# Changing a minibinder against a sigma factor domain protein

The target is an RNA polymerase sigma factor 70 region 4 type 2 domain-containing protein from Bacteroidota.

Target sequence: MHENLNDTELLQLLKQGSEEAFSQIYTRYWETMYRATFKRLQDPIKSKDIVQDIFMQLWMRRGELQIQNLAAYLNMATRNQVLKIFDKEERFTAIDELLLHLESPSMVSDAGIIRQELLQTYHALIARLTPSQQAIFKLRFEEDLSTVEIAQRMDISRKTVQNQLSTSLALLRSMLVSLIIFSTSTDIPN

Starting binder: SSSSSSSRIRKIIISLLSYLVEKLDKIAERIRNDDDGDDDDDDDDSPTAFLLIFLLAAAIYLLRRL

Here is the predicted structure of the unmutated complex.
């Protein structure tokens, strides 16, 4: 019945609220997205959830999205969701391993105190940035504003925002590299 | 007597720091190479970088206690 509509035609119909166009887009892309997600996560339940959430967002935001290339949009959305999930799991694993190896059973009962100490250390690291860098960093990473939104709020160019963020991350990276070098240098026994 | 436990914790911290360096390099490159667009890659960079900064703070905190 329905012809072989191309992505551009399906997107036009989707914008008009066509559930059939949505179904055809889903059928066309779900397996490729699932395989890409599963390749990274190795978790069928989470992989299905990510694919479903991406399509739900496509449907819910169909009137506001300006999609020029549907395959590229879905591929990018899949990659970003996988990164988000992967980073959450890596954070939990690293913290759990550190807590376990500290040999302190009471640390489980004082999680709130540990969280406050970590927040204080985070703020001390951010304080190494210039005041301008701190403001832009917090807007981007704590308040989740896009670089365009930050540029508008601070009345500066988007390129300046990008440069300040890149410089801030390079400074933090430099601190990490120095710490690694220091730690390997002190591995030599006294 | 406690040197074995301290050495193992130090190796874990160094491993975490090396991982954070790799992640920060990738995020910084994406920010530098984004010449276009307003929202082509912004959705997930923020949570990822924030989590990596938290892992940095945790590693420094634990290293200071060694």
């Amino acid at each position: 019945m329905h012809e072989n509509l191309n992505d551009t035609e399906l997107l036009q119909l989707l914008k008009q609220g066509s559930e059939e166009a949505f179904s055809q887009i889903y059928t066309r892309y779900w397996e490729t997205m699932y395989r890409a997600t599963f390749k990274r996560l190795q978790d069928p339940i989470k992989s299905k959830d990510i694919v479903q959430d991406i399509f739900m967002q496509l449907w819910m935001r169909r009137g506001e999205l300006q999609i020029q290339n549907l395959a590229a949009y879905l591929n990018m959305a899949t990659r970003n969701q996988v990164l988000k999930i992967f980073d959450k799991e890596e954070r939990f694993t690293a913290i759990d391993e550190l807590l376990l190896h500290l040999e302190s059973p009471s640390m489980v009962s004082d999680a709130g105190i540990i969280r406050q100490e970590l927040l204080q250390t985070y703020h001390a690291l951010i304080a190494r940035l210039t005041p301008s860098q701190q403001a832009i960093f917090k807007l981007r990473f704590e308040e989740d504003l896009s670089t365009v939104e930050i540029a508008q709020r601070m009345d500066i160019s988007r390129k300046t925002v990008q440069n300040q963020l890149s410089t801030s991350l390079a400074l933090l990276r430099s601190m990490l590299v120095s710490l690694i070098i220091f730690s390997t240098s002190t591995d030599i026994p006294n | 007597s406690s040197s074995s436990s301290s050495s193992r914790i130090r190796k874990i911290i160094i491993s975490l720091l090396s991982y954070l360096v790799e992640k920060l390099d990738k995020i910084a490159e994406r920010i530098r190479n984004d010449d276009d667009g307003d929202d082509d890659d912004d959705d997930d960079d923020s949570p990822t970088a924030f989590l990596l900064i938290f892992l940095l703070a945790a590693a420094i905190y634990l290293l200071r206690r060694l």

All structures and binding effects described here are computed, not measured.

## I12T/S18Y/R32Y

In the binder's first helix, Ile12 rests against the target's His101, Ser18 grazes Ile180, and Arg32 packs and hydrogen-bonds with Ser166. The binder carrying I12T/S18Y/R32Y is predicted to match the starting design, which remains the working design. In a shifted pose, Thr12 meets Ala94, Tyr18 lies against Ile180, and Tyr32 holds Ser166 through packing and a backbone hydrogen bond. These contacts seem to be an even trade.

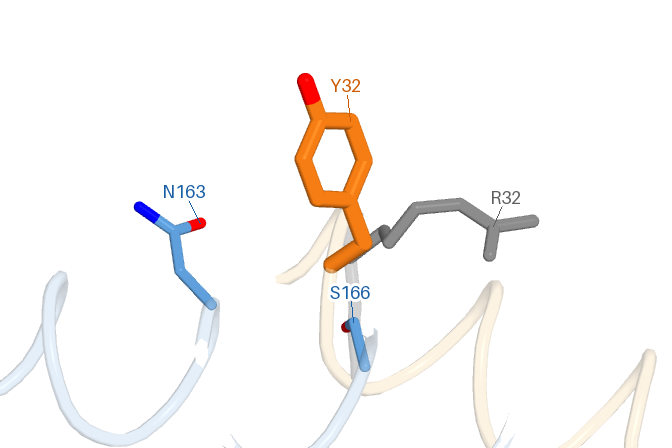
R32Y beside the target's Asn163 and Ser166, with the old side chain gray, the new one orange and target residues blue. The close-ups each come from a single predicted structure, whose polar contacts are dashed; a bond that most other predictions lack is treated as absent in the text.

## A28I

Ala28, in the first helix, touches the target's Leu169. The predicted effect of A28I is favorable for binding, and this becomes the working design. The pose shifts, and Ile28 reaches Ala170 and Arg173 as well as Leu169. The larger branched side chain probably covers nonpolar surface that alanine leaves open.

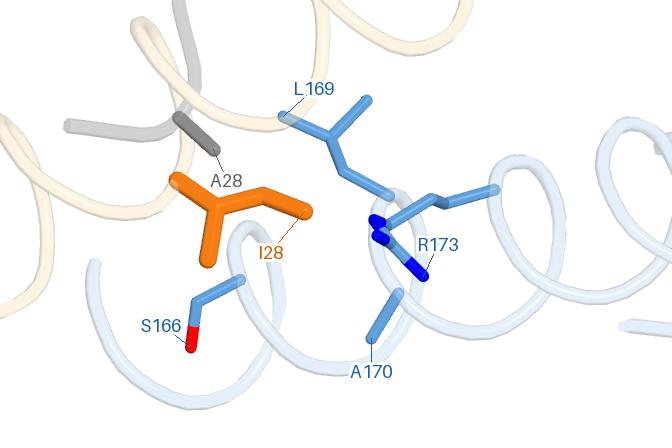
A28I with the target's Ser166, Leu169, Ala170 and Arg173.

## L66F

Leu66, the binder's last residue, has no lasting contact with the target. L66F leaves the modelled complex about as stable as before and is not kept. Phe66 finds no partner either, so its ring seems to add nothing. The pose shifts and sheds salt bridges elsewhere at no evident cost.

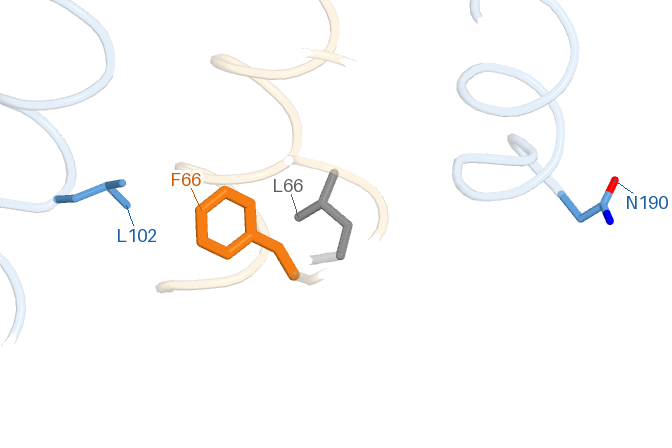
L66F with the target's Leu102 and Asn190.

## I31S

Ile31, late in the first helix, lies against the target's Gln162. For I31S the prediction is much worse binding, and the change is dropped. No reliable pose emerges, so new contacts cannot be read. Small, polar serine may lack the nonpolar bulk needed to seat this end of the helix.

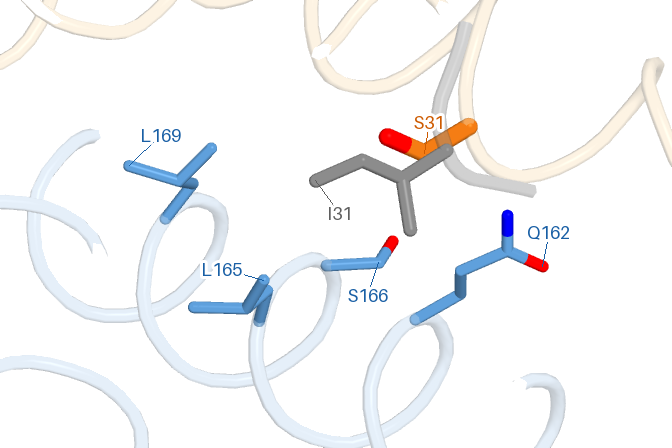
I31S with the target's Gln162, Leu165, Ser166 and Leu169.

## R8I

Arg8, early in the first helix, has no settled partner in the working design. According to the prediction, R8I makes the binder no better or worse at holding the target, and Arg8 stays. Ile8 does reach the target's His101, but this contact is probably too peripheral to matter.

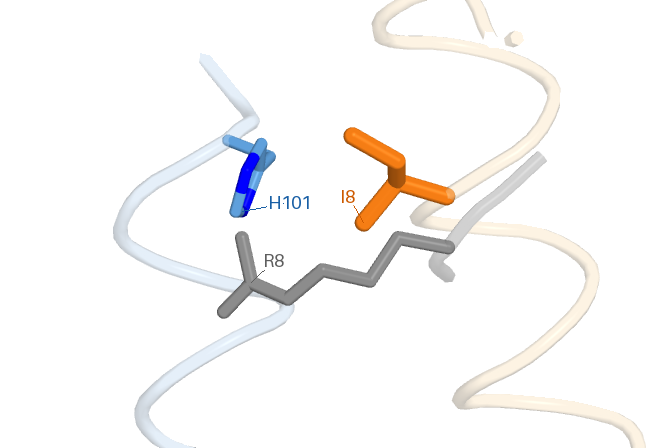
R8I with the target's His101.

## I9A

The binder's Ile9 only brushes the target's Leu98. With I9A, predicted binding is on a par with the working design, which stands. The pose shifts and Ala9 has no regular contact, suggesting that the isoleucine contributes little.

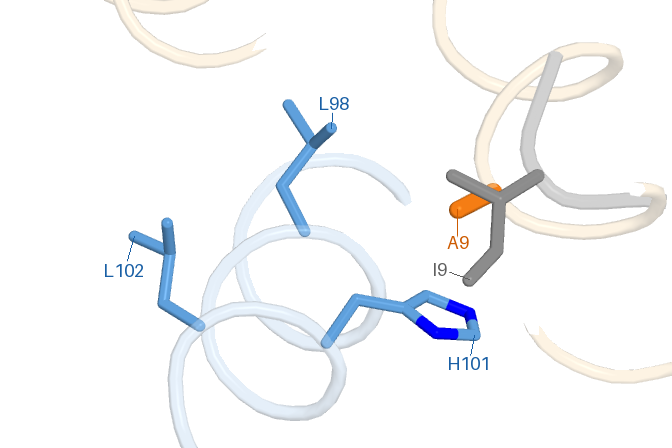
I9A with the target's Leu98, His101 and Leu102.

## I28Y

The binder's Ile28 sits against the target's Leu169, Ala170 and Arg173. The computed effect of I28Y is unfavorable for binding, so isoleucine stays. The pose becomes uncertain. With alanine tolerated and isoleucine preferred, the site probably has room for a medium aliphatic group but not a long, rigid ring.

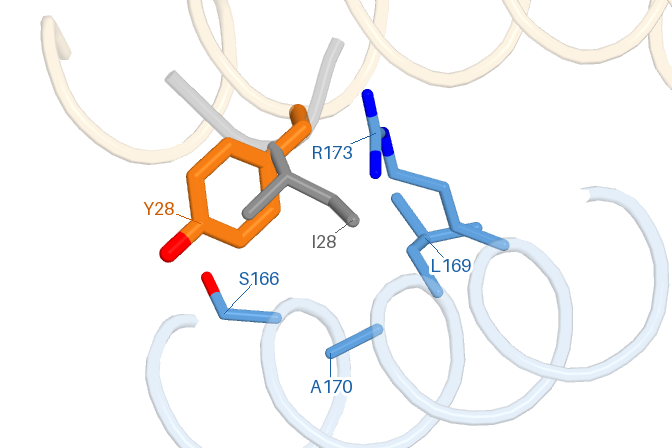
I28Y with the target's Ser166, Leu169, Ala170 and Arg173.

## I9L/F54D/Y61M

The binder's Ile9 grazes the target's Leu98. In the second helix, Phe54 contacts Ile95, Leu118 and Leu119, while Tyr61 lies against Ile114, Glu117 and Leu118 and hydrogen-bonds to Glu117. I9L/F54D/Y61M leaves predicted stability essentially unchanged and is set aside.

In a shifted pose, Leu9 meets His101, Met61 retains only Glu117, and Asp54 forms a salt bridge with the target's Arg79. New polar contacts may offset the lost aromatic packing, though the three changes cannot be separated.

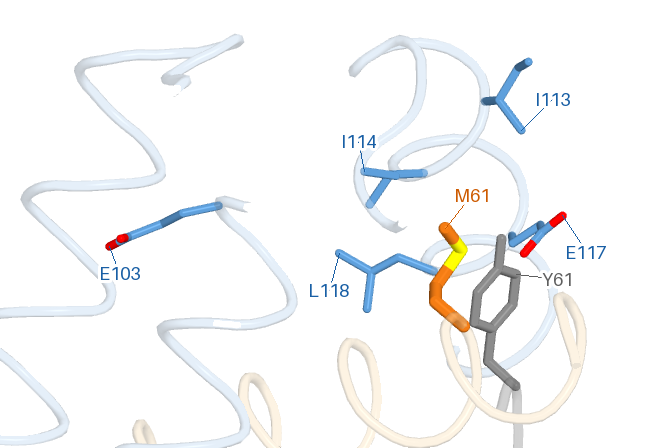
Y61M with the target's Glu103, Ile113, Ile114, Glu117 and Leu118.

## I31A/A49M/L63F

The binder's Ile31 touches the target's Gln162; in the second helix, Ala49 touches Phe141 and Leu63 touches Leu179. I31A/A49M/L63F likely binds worse, according to the prediction, and is discarded. It yields no dependable pose. Shrinking Ile31 is a plausible cause, given the serine result, but crowding by Met49 or Phe63 could also contribute.

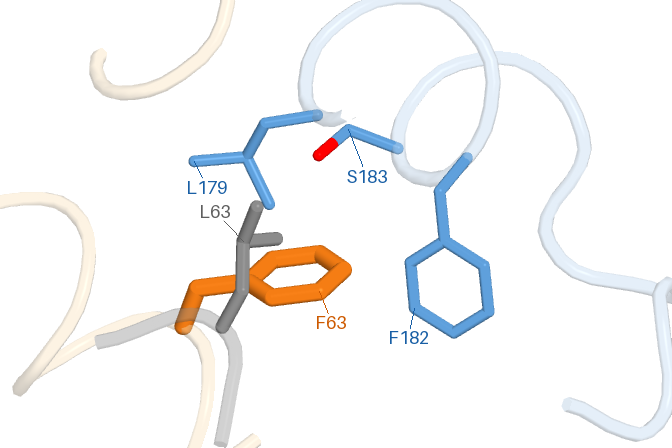
L63F with the target's Leu179, Phe182 and Ser183.

## G37D/F50L/A57L

Gly37, in the binder's connecting loop, skims the target's Val148 and Arg158. In the second helix, Phe50 contacts Tyr122, Phe141 and Glu142, and Ala57 contacts Thr121. G37D/F50L/A57L is predicted to make the binder far better at holding the target, and all three changes enter the working design.

The pose shifts. Leu50 keeps the phenylalanine's partners and adds Arg91, Leu57 extends to Tyr122 and Leu176, and Asp37 has no stable contact. Closer nonpolar packing along the second helix is a likely explanation, but no single change can be credited.

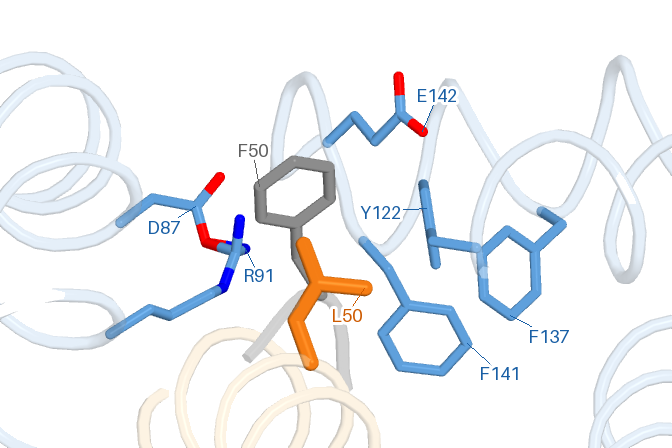
F50L with the target's Asp87, Arg91, Tyr122, Phe137, Phe141 and Glu142.

## L56F

Leu56, in the second helix, rests on the target's Leu176. The binder carrying L56F underperforms the working design in predicted binding, so leucine stays. Phe56 touches Ile180 as well as Leu176, but the binder's Val21 loses the target's Val177. The ring may wedge the first helix away, costing more than its extra contact supplies.

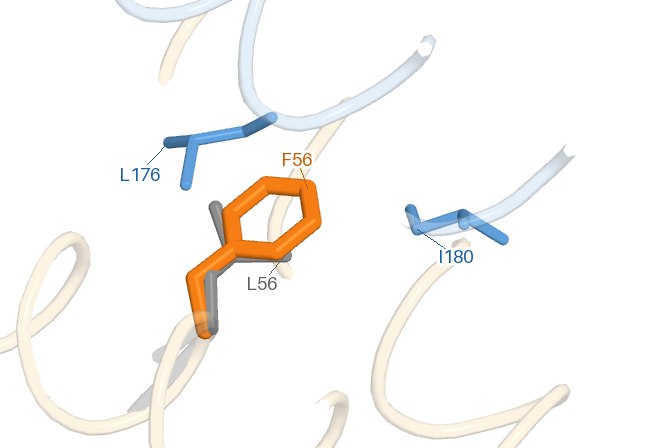
L56F with the target's Leu176 and Ile180.

## L16A

Leu16, in the first helix, makes glancing contact with the target's Leu98. L16A is computed to be neutral for binding and is not adopted. Ala16 sits against Ala94, and the binder's Leu20 gains Ile95. Neighboring packing may make up for the little that is removed.

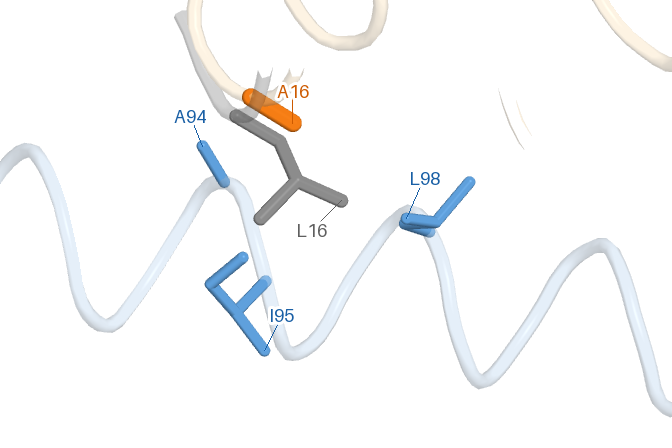
L16A with the target's Ala94, Ile95 and Leu98.

## K23E/D44R/P47S

Lys23 in the first helix, and Asp44 and Pro47 early in the second, have no persistent target contacts. K23E/D44R/P47S leaves the modelled complex about equally stable, and the working design stands. The new residues also stay unengaged, which probably explains why even reversing charges matters so little.

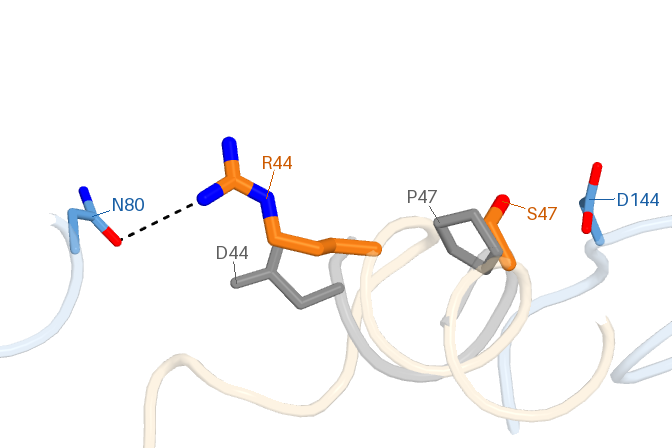
D44R and P47S with the target's Asn80 and Asp144, the old binder laid onto the new pose.

## D25H/D43P/D45N

Asp25, in the first helix, packs and forms a salt bridge with the target's Arg173, while Asp43 and Asp45, early in the second, lack steady partners. For D25H/D43P/D45N, the prediction is little or no change, and none is kept.

In a shifted pose, His25 still lies against Arg173 without the salt bridge, Pro43 grazes Arg140, and Asn45 hydrogen-bonds to Arg140. Either the bridge contributes little or the new contacts compensate.

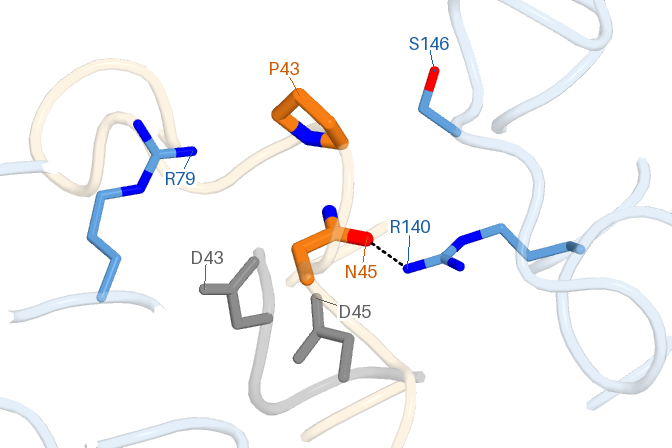
D43P and D45N with the target's Arg79, Arg140 and Ser146, the old binder laid onto the new pose.

## A49V

The binder's Ala49 faces the target's Phe141. A49V is predicted to hold the target neither better nor worse, so alanine remains. Val49 adds Leu169, while the binder's Ile28 loses Arg173. A little extra bulk seems to fit here, but only by trading one contact for another.

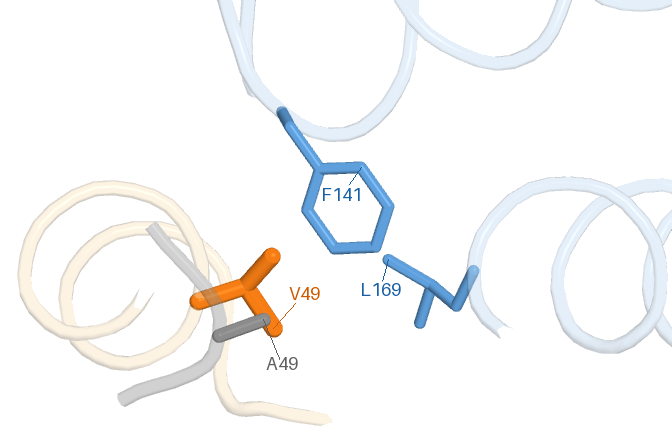
A49V with the target's Phe141 and Leu169.

## L62I

Leu62, late in the second helix, nestles among the target's Leu98, Leu99, Leu102 and Met107. The L62I binder roughly equals the working design in predicted binding and does not replace it. Ile62 retains just Leu99 and Leu102, suggesting that this greasy patch tolerates some variation in aliphatic shape.

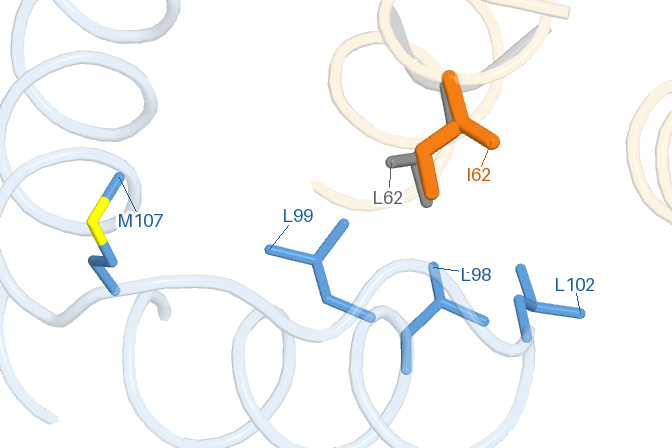
L62I with the target's Leu98, Leu99, Leu102 and Met107.

## F54T

The binder's Phe54 now lies against the target's Arg91, Leu119 and Tyr122. The predicted effect of F54T is unfavorable for binding, and phenylalanine stays. The pose shifts and Thr54 makes no lasting contact, so the ring's packing probably goes unreplaced. Aspartate was tolerated here earlier, but it found a salt bridge, came with other changes and belonged to a different working design.

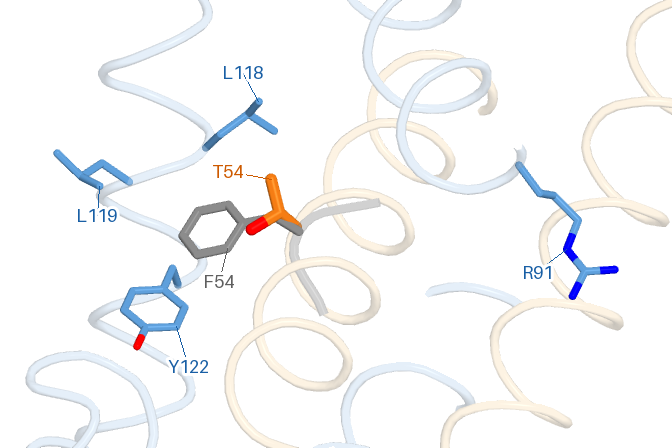
F54T with the target's Arg91, Leu118, Leu119 and Tyr122.

## The final design

The best design carries A28I/G37D/F50L/A57L. It is predicted to bind far better than the starting binder, with a confidently modelled interface.

Final sequence: SSSSSSSRIRKIIISLLSYLVEKLDKIIERIRNDDDDDDDDDDDDSPTALLLIFLLLAAIYLLRRL

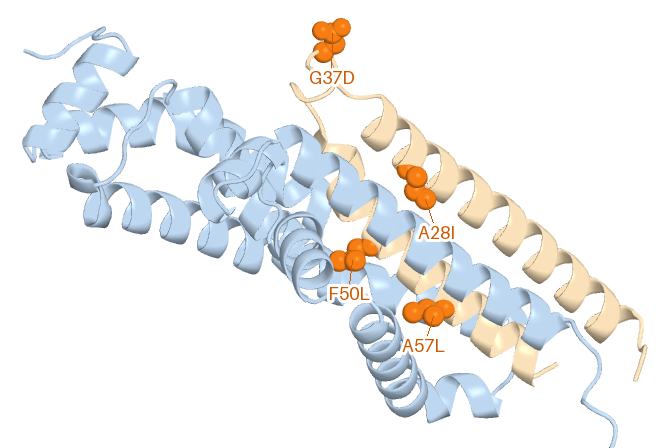
The whole final complex, with the target pale blue, the binder pale orange and side chains that differ from the start as orange spheres.

## What this target wants

The predictions favor a largely nonpolar interface built from both binder helices. On the first, they favor a medium branched side chain at position 28, against the target's Leu169 and Arg173, and isoleucine at 31, against Gln162.

On the second, the binder's Leu50, Ile53, Phe54 and Leu57 surround the target's Tyr122, with the two leucines supported only as part of a combined change. Leu56 suits the target's Leu176, position 49 takes alanine or valine against Phe141, and position 62 takes leucine or isoleucine against Leu99 and Leu102.

Polar contacts border this core, including binder Asp34 with target Arg158 and binder Asp25 with target Arg173, although the latter appears replaceable. Changes at binder positions 8, 9, 16, 23, 44, 47 and 66 make little predicted difference.

The predictions argue against aromatic rings at 28 and 56, small residues at 31, and removing the ring at 54 without a compensating interaction. They favor side chains that fit the available space, since an added contact alone often brings no gain.